Side-chain requirements for a nanobody against an Arthrobacter DUF6966 protein

A surface that mixes exposed hydrophobic groups with charges poses a double problem: a binder must cover the former without stranding the latter away from water. The site considered here, on a DUF6966 domain-containing protein from an unclassified Arthrobacter, is such a surface, with tryptophan, leucine and methionine lying among arginine and acidic residues on helices and a loop. The binder is a 113-residue nanobody. All structures and outcomes come from computer prediction, and none is measured experimentally.

Target sequence: MEILSPAAEVSALNIQQPVEEIRDEILSAAAAVRAAARLENDEWRSGVAARIEELFAGVTEAGDLRERAADCLGLYGGMGSFSDVGTELMSDAVSKLRVPLVRARAFEAE

Starting nanobody: DVQLVESGGGLVQPGGSLRLSCAASESDFSSNWWAWYRQGPGEQRELVAVITTSGEAHYADSVKGRFTISRDNAKNMVYLLMSNLRPEDTAVYYCNRLLGSPWGQGTQVTVSS

Numbering is sequential along each chain and follows no antibody scheme. Target residues are labelled as such, and all others belong to the nanobody. In the starting model, Trp33 of CDR1 and Val50 and His58 of CDR2 gather around target Trp44. Framework residues Leu47 and Asp61 meet the loop at target Met79 and Gly78, while Leu98 and Leu99 of CDR3 engage target Arg51. Each variant is built from and compared with the template, the best design up to that point.

The first variant, p.Leu98Val in CDR3, is predicted to diminish binding sharply. Leu98 forms a backbone hydrogen bond with target Arg51, whereas the valine variant yields no reliable model of the complex. Valine is shorter and branches next to the main chain, so it may fit poorly or disturb the loop that presents this bond.

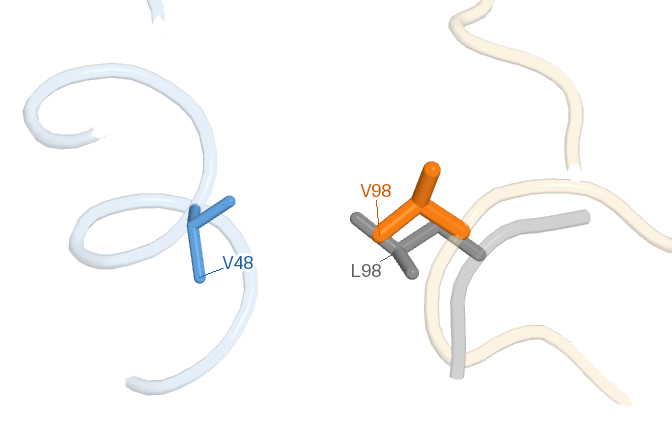
The p.Leu98Val replacement beside target Val48, with the old side chain in gray, the new one in orange and target residues in blue. Throughout, dashed lines are the polar contacts of just the one model drawn; the text counts only contacts that most of the models share.

In CDR2, p.His58Leu is predicted to be strongly deleterious. The histidine rests against target Trp44 and hydrogen-bonds to target Ser81; with leucine, the nanobody cannot be placed with confidence. A purely aliphatic side chain cannot make that bond, which suggests that hydrophobic bulk alone is insufficient here.

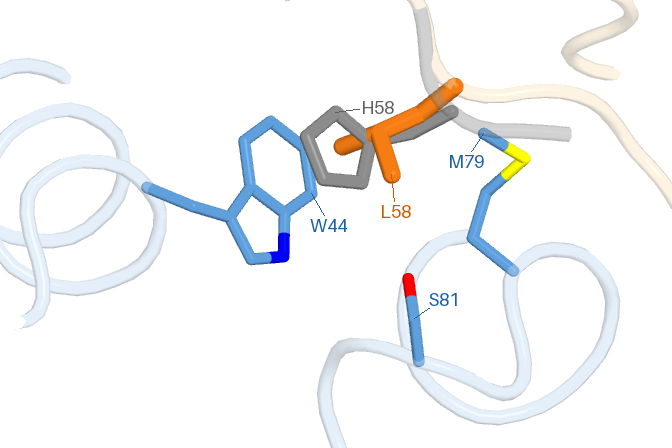
Position 58 in p.His58Leu, with target Trp44, Met79 and Ser81.

The replacement p.Glu56Ser, also in CDR2, is predicted to be neutral. Neither side chain touches the target consistently, so removing the charge appears to matter little. The template keeps Glu56.

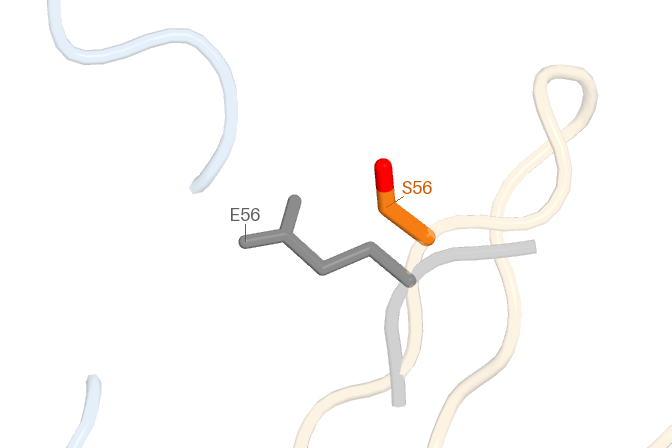
The p.Glu56Ser replacement, with no target residue near enough to be drawn.

Combining p.Trp33His in CDR1 with p.Ala57Gly in CDR2 is predicted to diminish binding greatly. Trp33 lies against target Trp44 and Gly47, Ala57 has no stable contact, and the variant has no dependable binding mode. The smaller, more polar histidine may cover the helix less well, or glycine may loosen CDR2. Their effects cannot be separated.

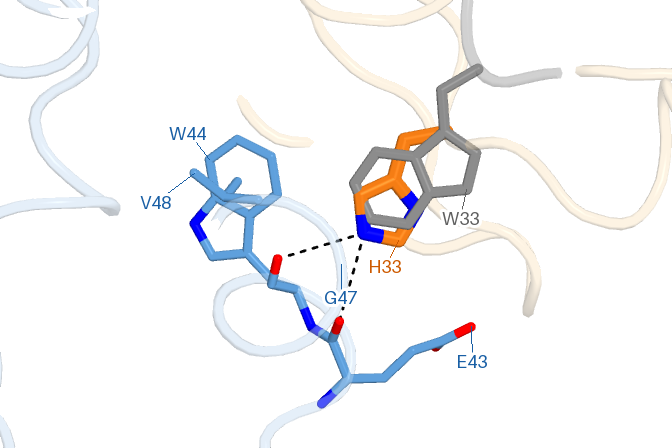
The p.Trp33His replacement near target Glu43, Trp44, Gly47 and Val48.

For p.Leu98Met, the predicted effect is strongly deleterious. The complex becomes too uncertain to show whether the backbone bond to target Arg51 survives. Methionine is hydrophobic and close to leucine in size, but unbranched and flexible, so shape probably matters at this position.

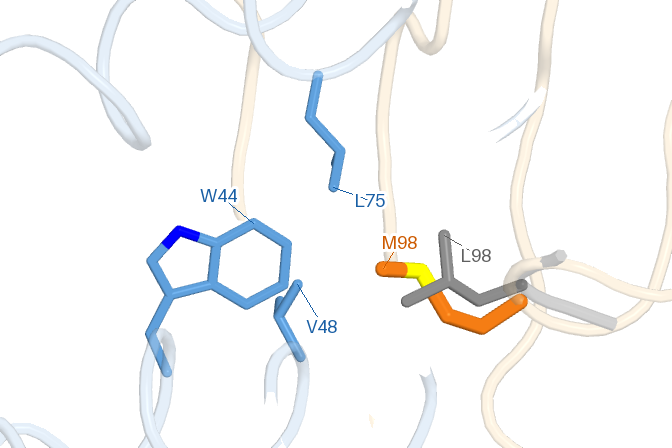
Position 98 in p.Leu98Met, with target Trp44, Val48 and Leu75.

At the next CDR3 position, p.Leu99Val is predicted to diminish binding substantially. Leu99 nestles among target Arg51, Leu55, Asp71 and Cys72, and its backbone hydrogen-bonds to that arginine. No credible arrangement emerges with valine, which may be too short to fill this recess between helices.

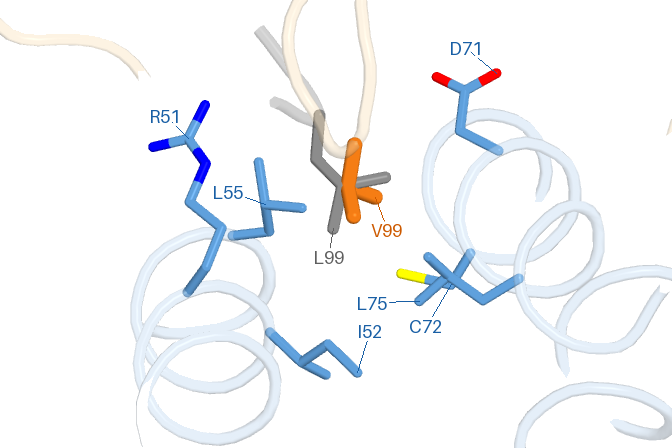
The p.Leu99Val replacement among target Arg51, Ile52, Leu55, Asp71, Cys72 and Leu75.

The CDR3 replacement p.Gly100Asn is predicted to leave binding essentially unchanged. Glycine only grazes target Arg51, whereas asparagine hydrogen-bonds to it. A bond exposed to solvent may simply substitute for one made with water, giving little net gain. Gly100 is retained.

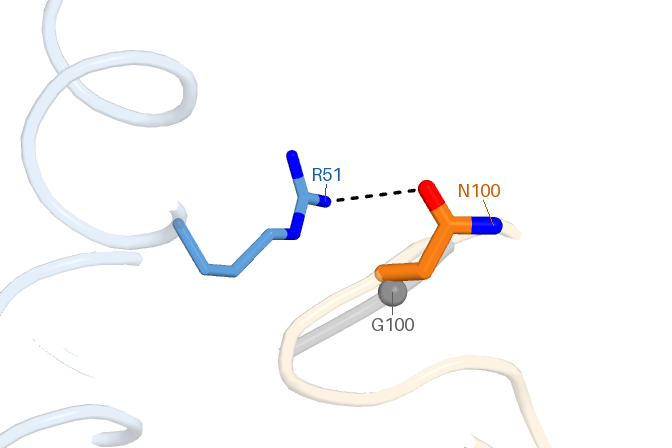
Position 100 in p.Gly100Asn, next to target Arg51.

Together, p.His58Phe and p.Leu99Gln are predicted to be highly deleterious. The template's contacts with target Trp44 and Ser81, and around target Leu55, give way to an unresolved interface. Phenylalanine keeps a ring but lacks hydrogen-bonding atoms, while glutamine brings a polar amide to a partly hydrophobic recess. Either could be responsible.

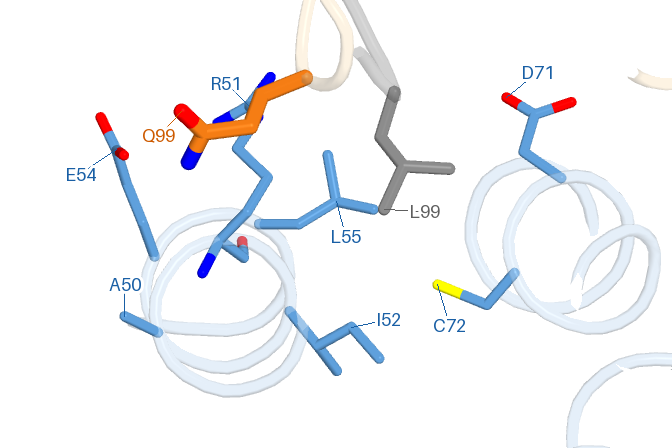
The p.Leu99Gln replacement, overlaid on the template's pose, near target Arg51, Leu55, Asp71 and Cys72.

A variant carrying only p.Leu99Asn is predicted to diminish binding severely. It has no trustworthy placement to compare with leucine's fit against target Leu55 and Cys72. Asparagine resembles leucine in outline but is polar, implying that the recess calls for nonpolar surface despite the charges of target Arg51 and Asp71.

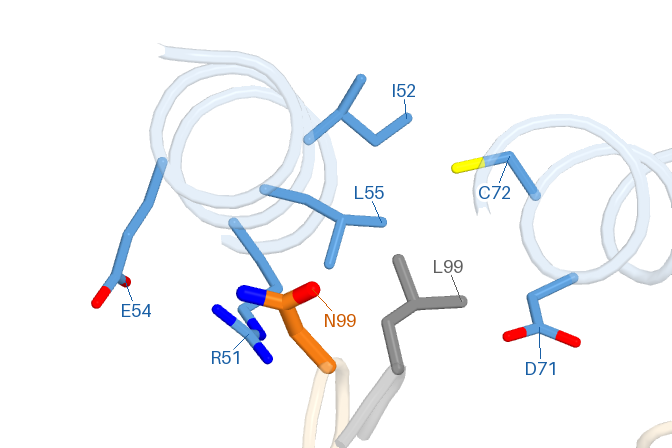
The p.Leu99Asn replacement, overlaid on the template's pose, with target Arg51, Glu54, Leu55, Asp71 and Cys72.

The pair p.His58Pro and p.Leu99Met is predicted to be markedly deleterious, and the modelled complex is unreliable. Proline removes the imidazole that reaches target Ser81 and constrains the backbone. Methionine stays hydrophobic but changes the shape presented to target Leu55. This pairing does not reveal whether Met99 alone would be tolerated.

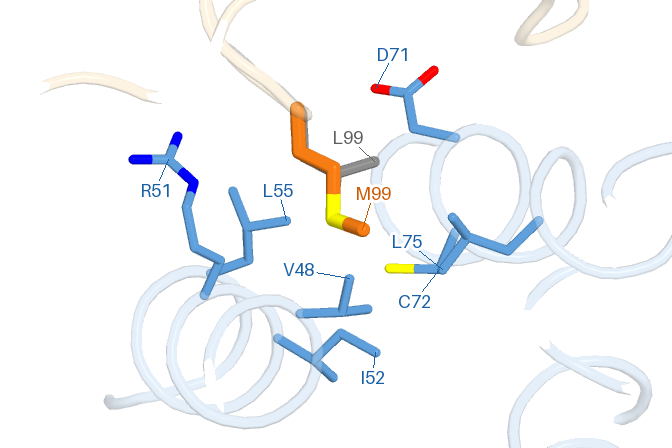
The p.Leu99Met replacement among target Val48, Arg51, Leu55, Cys72 and Leu75.

In CDR1, p.Trp33Tyr is predicted to boost binding greatly. Tyrosine preserves the aromatic contact with target Trp44 and Gly47 and adds a hydrogen bond to the backbone of target Glu43. Elsewhere, Thr52 comes against target Trp44 and Leu98 against target Val48. The narrower ring, with its terminal hydroxyl, plausibly lets the nanobody settle closer to this helix. This variant becomes the template.

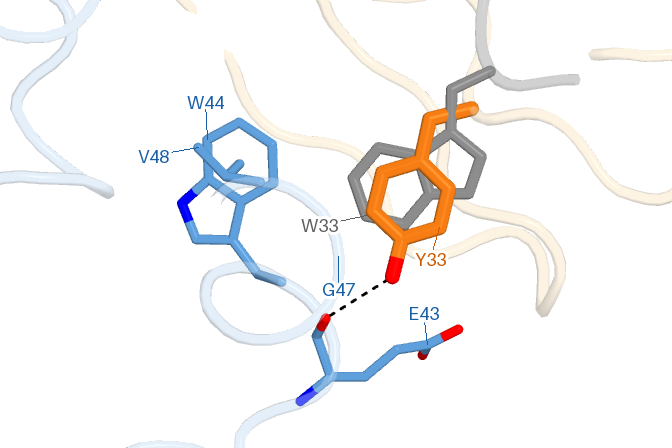
Position 33 in p.Trp33Tyr, with target Glu43, Trp44, Gly47 and Val48.

On the Tyr33 template, p.Ser54Asn with p.His58Ile, both in CDR2, is predicted to diminish binding sharply. Ser54 hydrogen-bonds to target Glu43 through both backbone and side chain, and asparagine keeps a bond but loses the backbone one. Ile58 touches target Trp44 and Met79 but gives up histidine's contact and hydrogen bond with target Ser81. Leu98 gains contact with target Trp44 as Thr52 loses it. The added nonpolar contacts apparently fail to compensate, although neither replacement can be singled out.

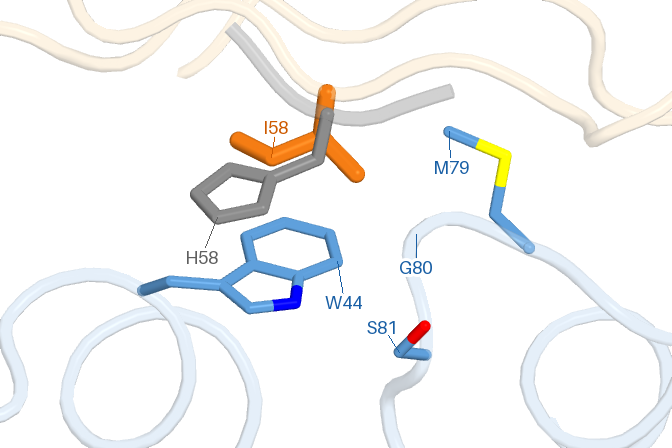
The p.His58Ile replacement beside target Trp44, Met79, Gly80 and Ser81.

The single replacement p.Ser54Arg is predicted to be strongly deleterious. Arginine lies along target Glu43 and forms a salt bridge with it, but serine's hydrogen bonds disappear, as does the bond from His58 to target Ser81. The long side chain may displace CDR2, so that a complementary charge costs more than it returns.

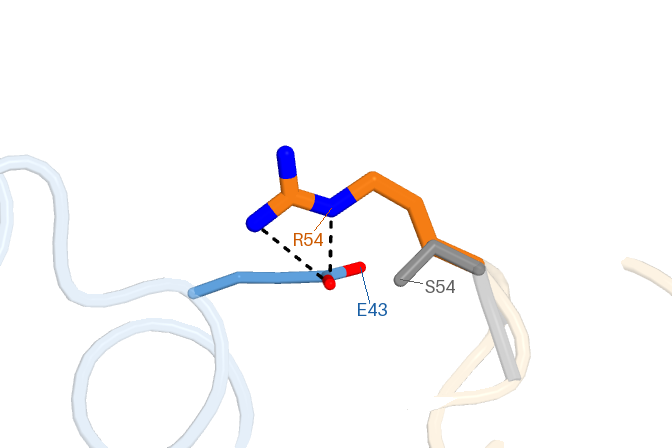
Position 54 in p.Ser54Arg, facing target Glu43.

With p.Leu98Ile, binding is predicted to diminish considerably. In this template, Leu98 touches target Val48 and keeps its backbone bond to target Arg51, but its isomer gives no convincing complex. Isoleucine, like valine, branches at the beta carbon, which reinforces the inference that geometry matters beyond size and hydrophobicity.

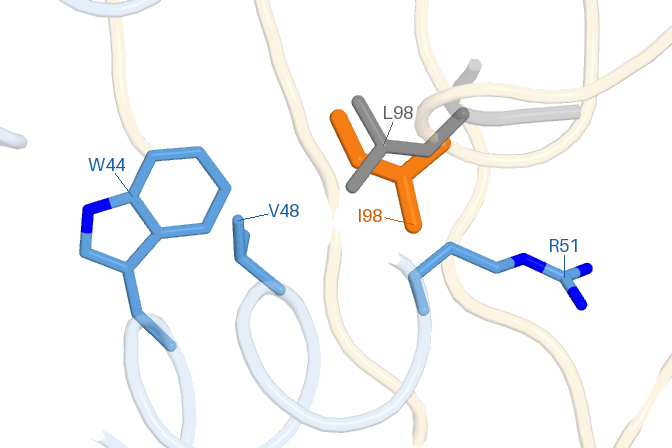
The p.Leu98Ile replacement near target Trp44, Val48 and Arg51.

The CDR2 combination of p.Thr52Lys and p.Ser54Asn is predicted to be severely deleterious. Thr52 and Ser54 both hydrogen-bond to target Glu43, and the threonine also abuts target Trp44. After replacement, the orientation of the nanobody is uncertain. Larger side chains may crowd this close approach, but the contribution of each is unknown.

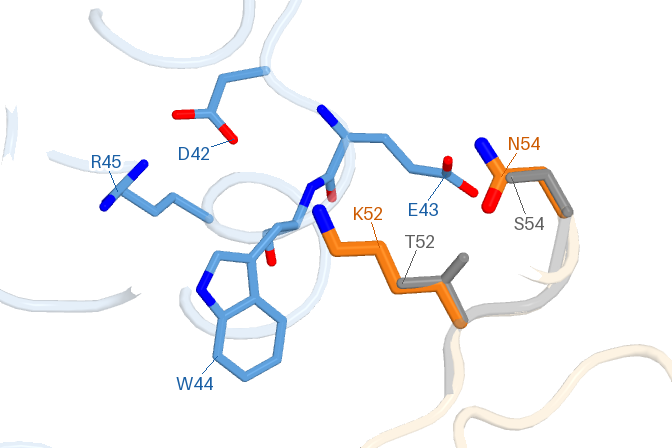
The p.Thr52Lys and p.Ser54Asn replacements, overlaid on the template's pose, with target Asp42, Glu43, Trp44 and Arg45.

Introducing p.Ser31Leu in CDR1 together with p.Leu98Phe is predicted to be beneficial. Position 31 has no persistent target contact before or after. Phe98 retains the contact with target Val48 and the backbone bond to target Arg51, while its ring also lies against that arginine and target Leu75. Arg97 in CDR3 gains a salt bridge to target Glu54. The wider coverage is a possible explanation, but this variant alone cannot assign the gain. Both replacements enter the template.

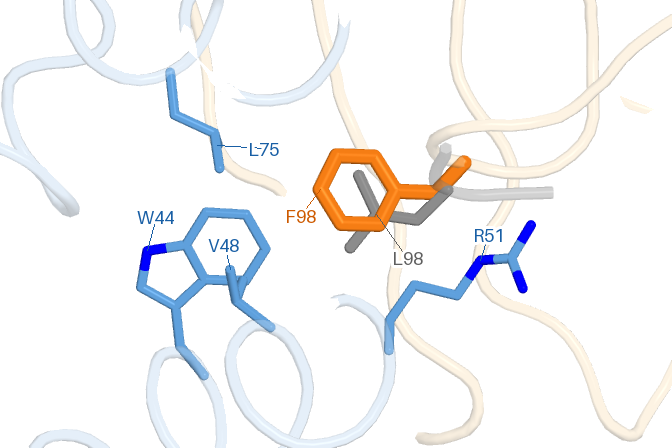
Position 98 in p.Leu98Phe, with target Trp44, Val48, Arg51 and Leu75.

The reversion p.Phe98Leu, which leaves Leu31 in place, is predicted to be neutral. Leucine gives up the ring's contacts with target Arg51 and Leu75 but maintains the backbone bond and the contact with target Val48. Phenylalanine therefore cannot be credited with the preceding gain by itself. Leu31 may contribute, though the contacts do not explain how. The template keeps Phe98.

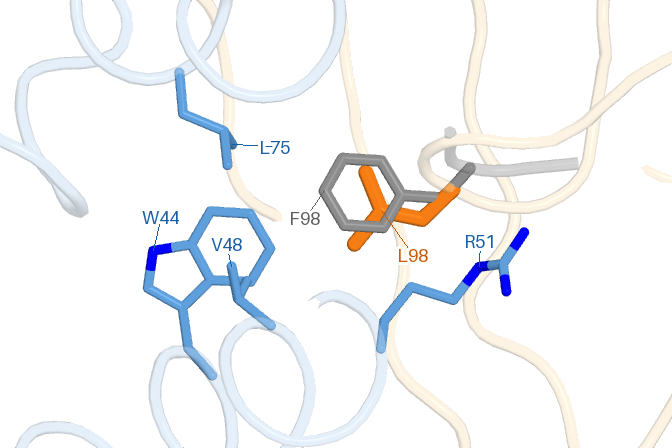
The p.Phe98Leu replacement near target Trp44, Val48, Arg51 and Leu75.

The best design overall carries p.Ser31Leu, p.Trp33Tyr and p.Leu98Phe. Its interface is modelled with confidence, and it is predicted to bind far better than the starting nanobody.

Final nanobody: DVQLVESGGGLVQPGGSLRLSCAASESDFSLNYWAWYRQGPGEQRELVAVITTSGEAHYADSVKGRFTISRDNAKNMVYLLMSNLRPEDTAVYYCNRFLGSPWGQGTQVTVSS

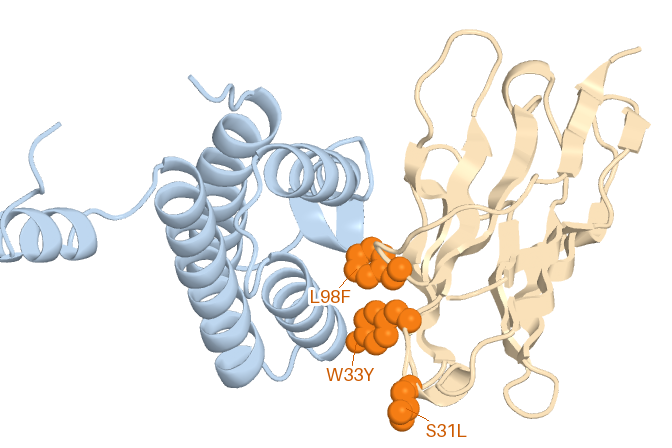
The whole final complex, with the target in pale blue, the nanobody in pale orange and the side chains that differ from the start as orange spheres.

The predictions favor a binder that surrounds target Trp44 and holds CDR3 against target Arg51. Tyrosine at position 33 gives the clearest gain, although its hydrogen bond to target Glu43 is not evident in the final model and may not be the whole reason. Histidine is preferred at 58, where it combines ring contact with a bond to target Ser81. Small hydroxyl-bearing residues appear to suit 52 and 54. Position 98 accepts leucine or phenylalanine, both hydrophobic and branched at the gamma carbon, and leucine is favored at 99. Leu47, Val50, Asp61 and Arg97 also contribute contacts but are untested.

The predictions argue against valine, isoleucine or methionine at 98, shorter or polar residues at 99, loss of the imidazole at 58, and bulky cations aimed at target Glu43 from CDR2. Positions 56 and 100 tolerate the replacements tried. Like charges remain close in the final model, with Glu56 near target Glu43, Asp61 near target Asp84 and Arg97 near target Arg51, but no variant shows a benefit from relieving them. Across this site, the models favor preserving close fit and existing hydrogen bonds over adding an isolated polar contact.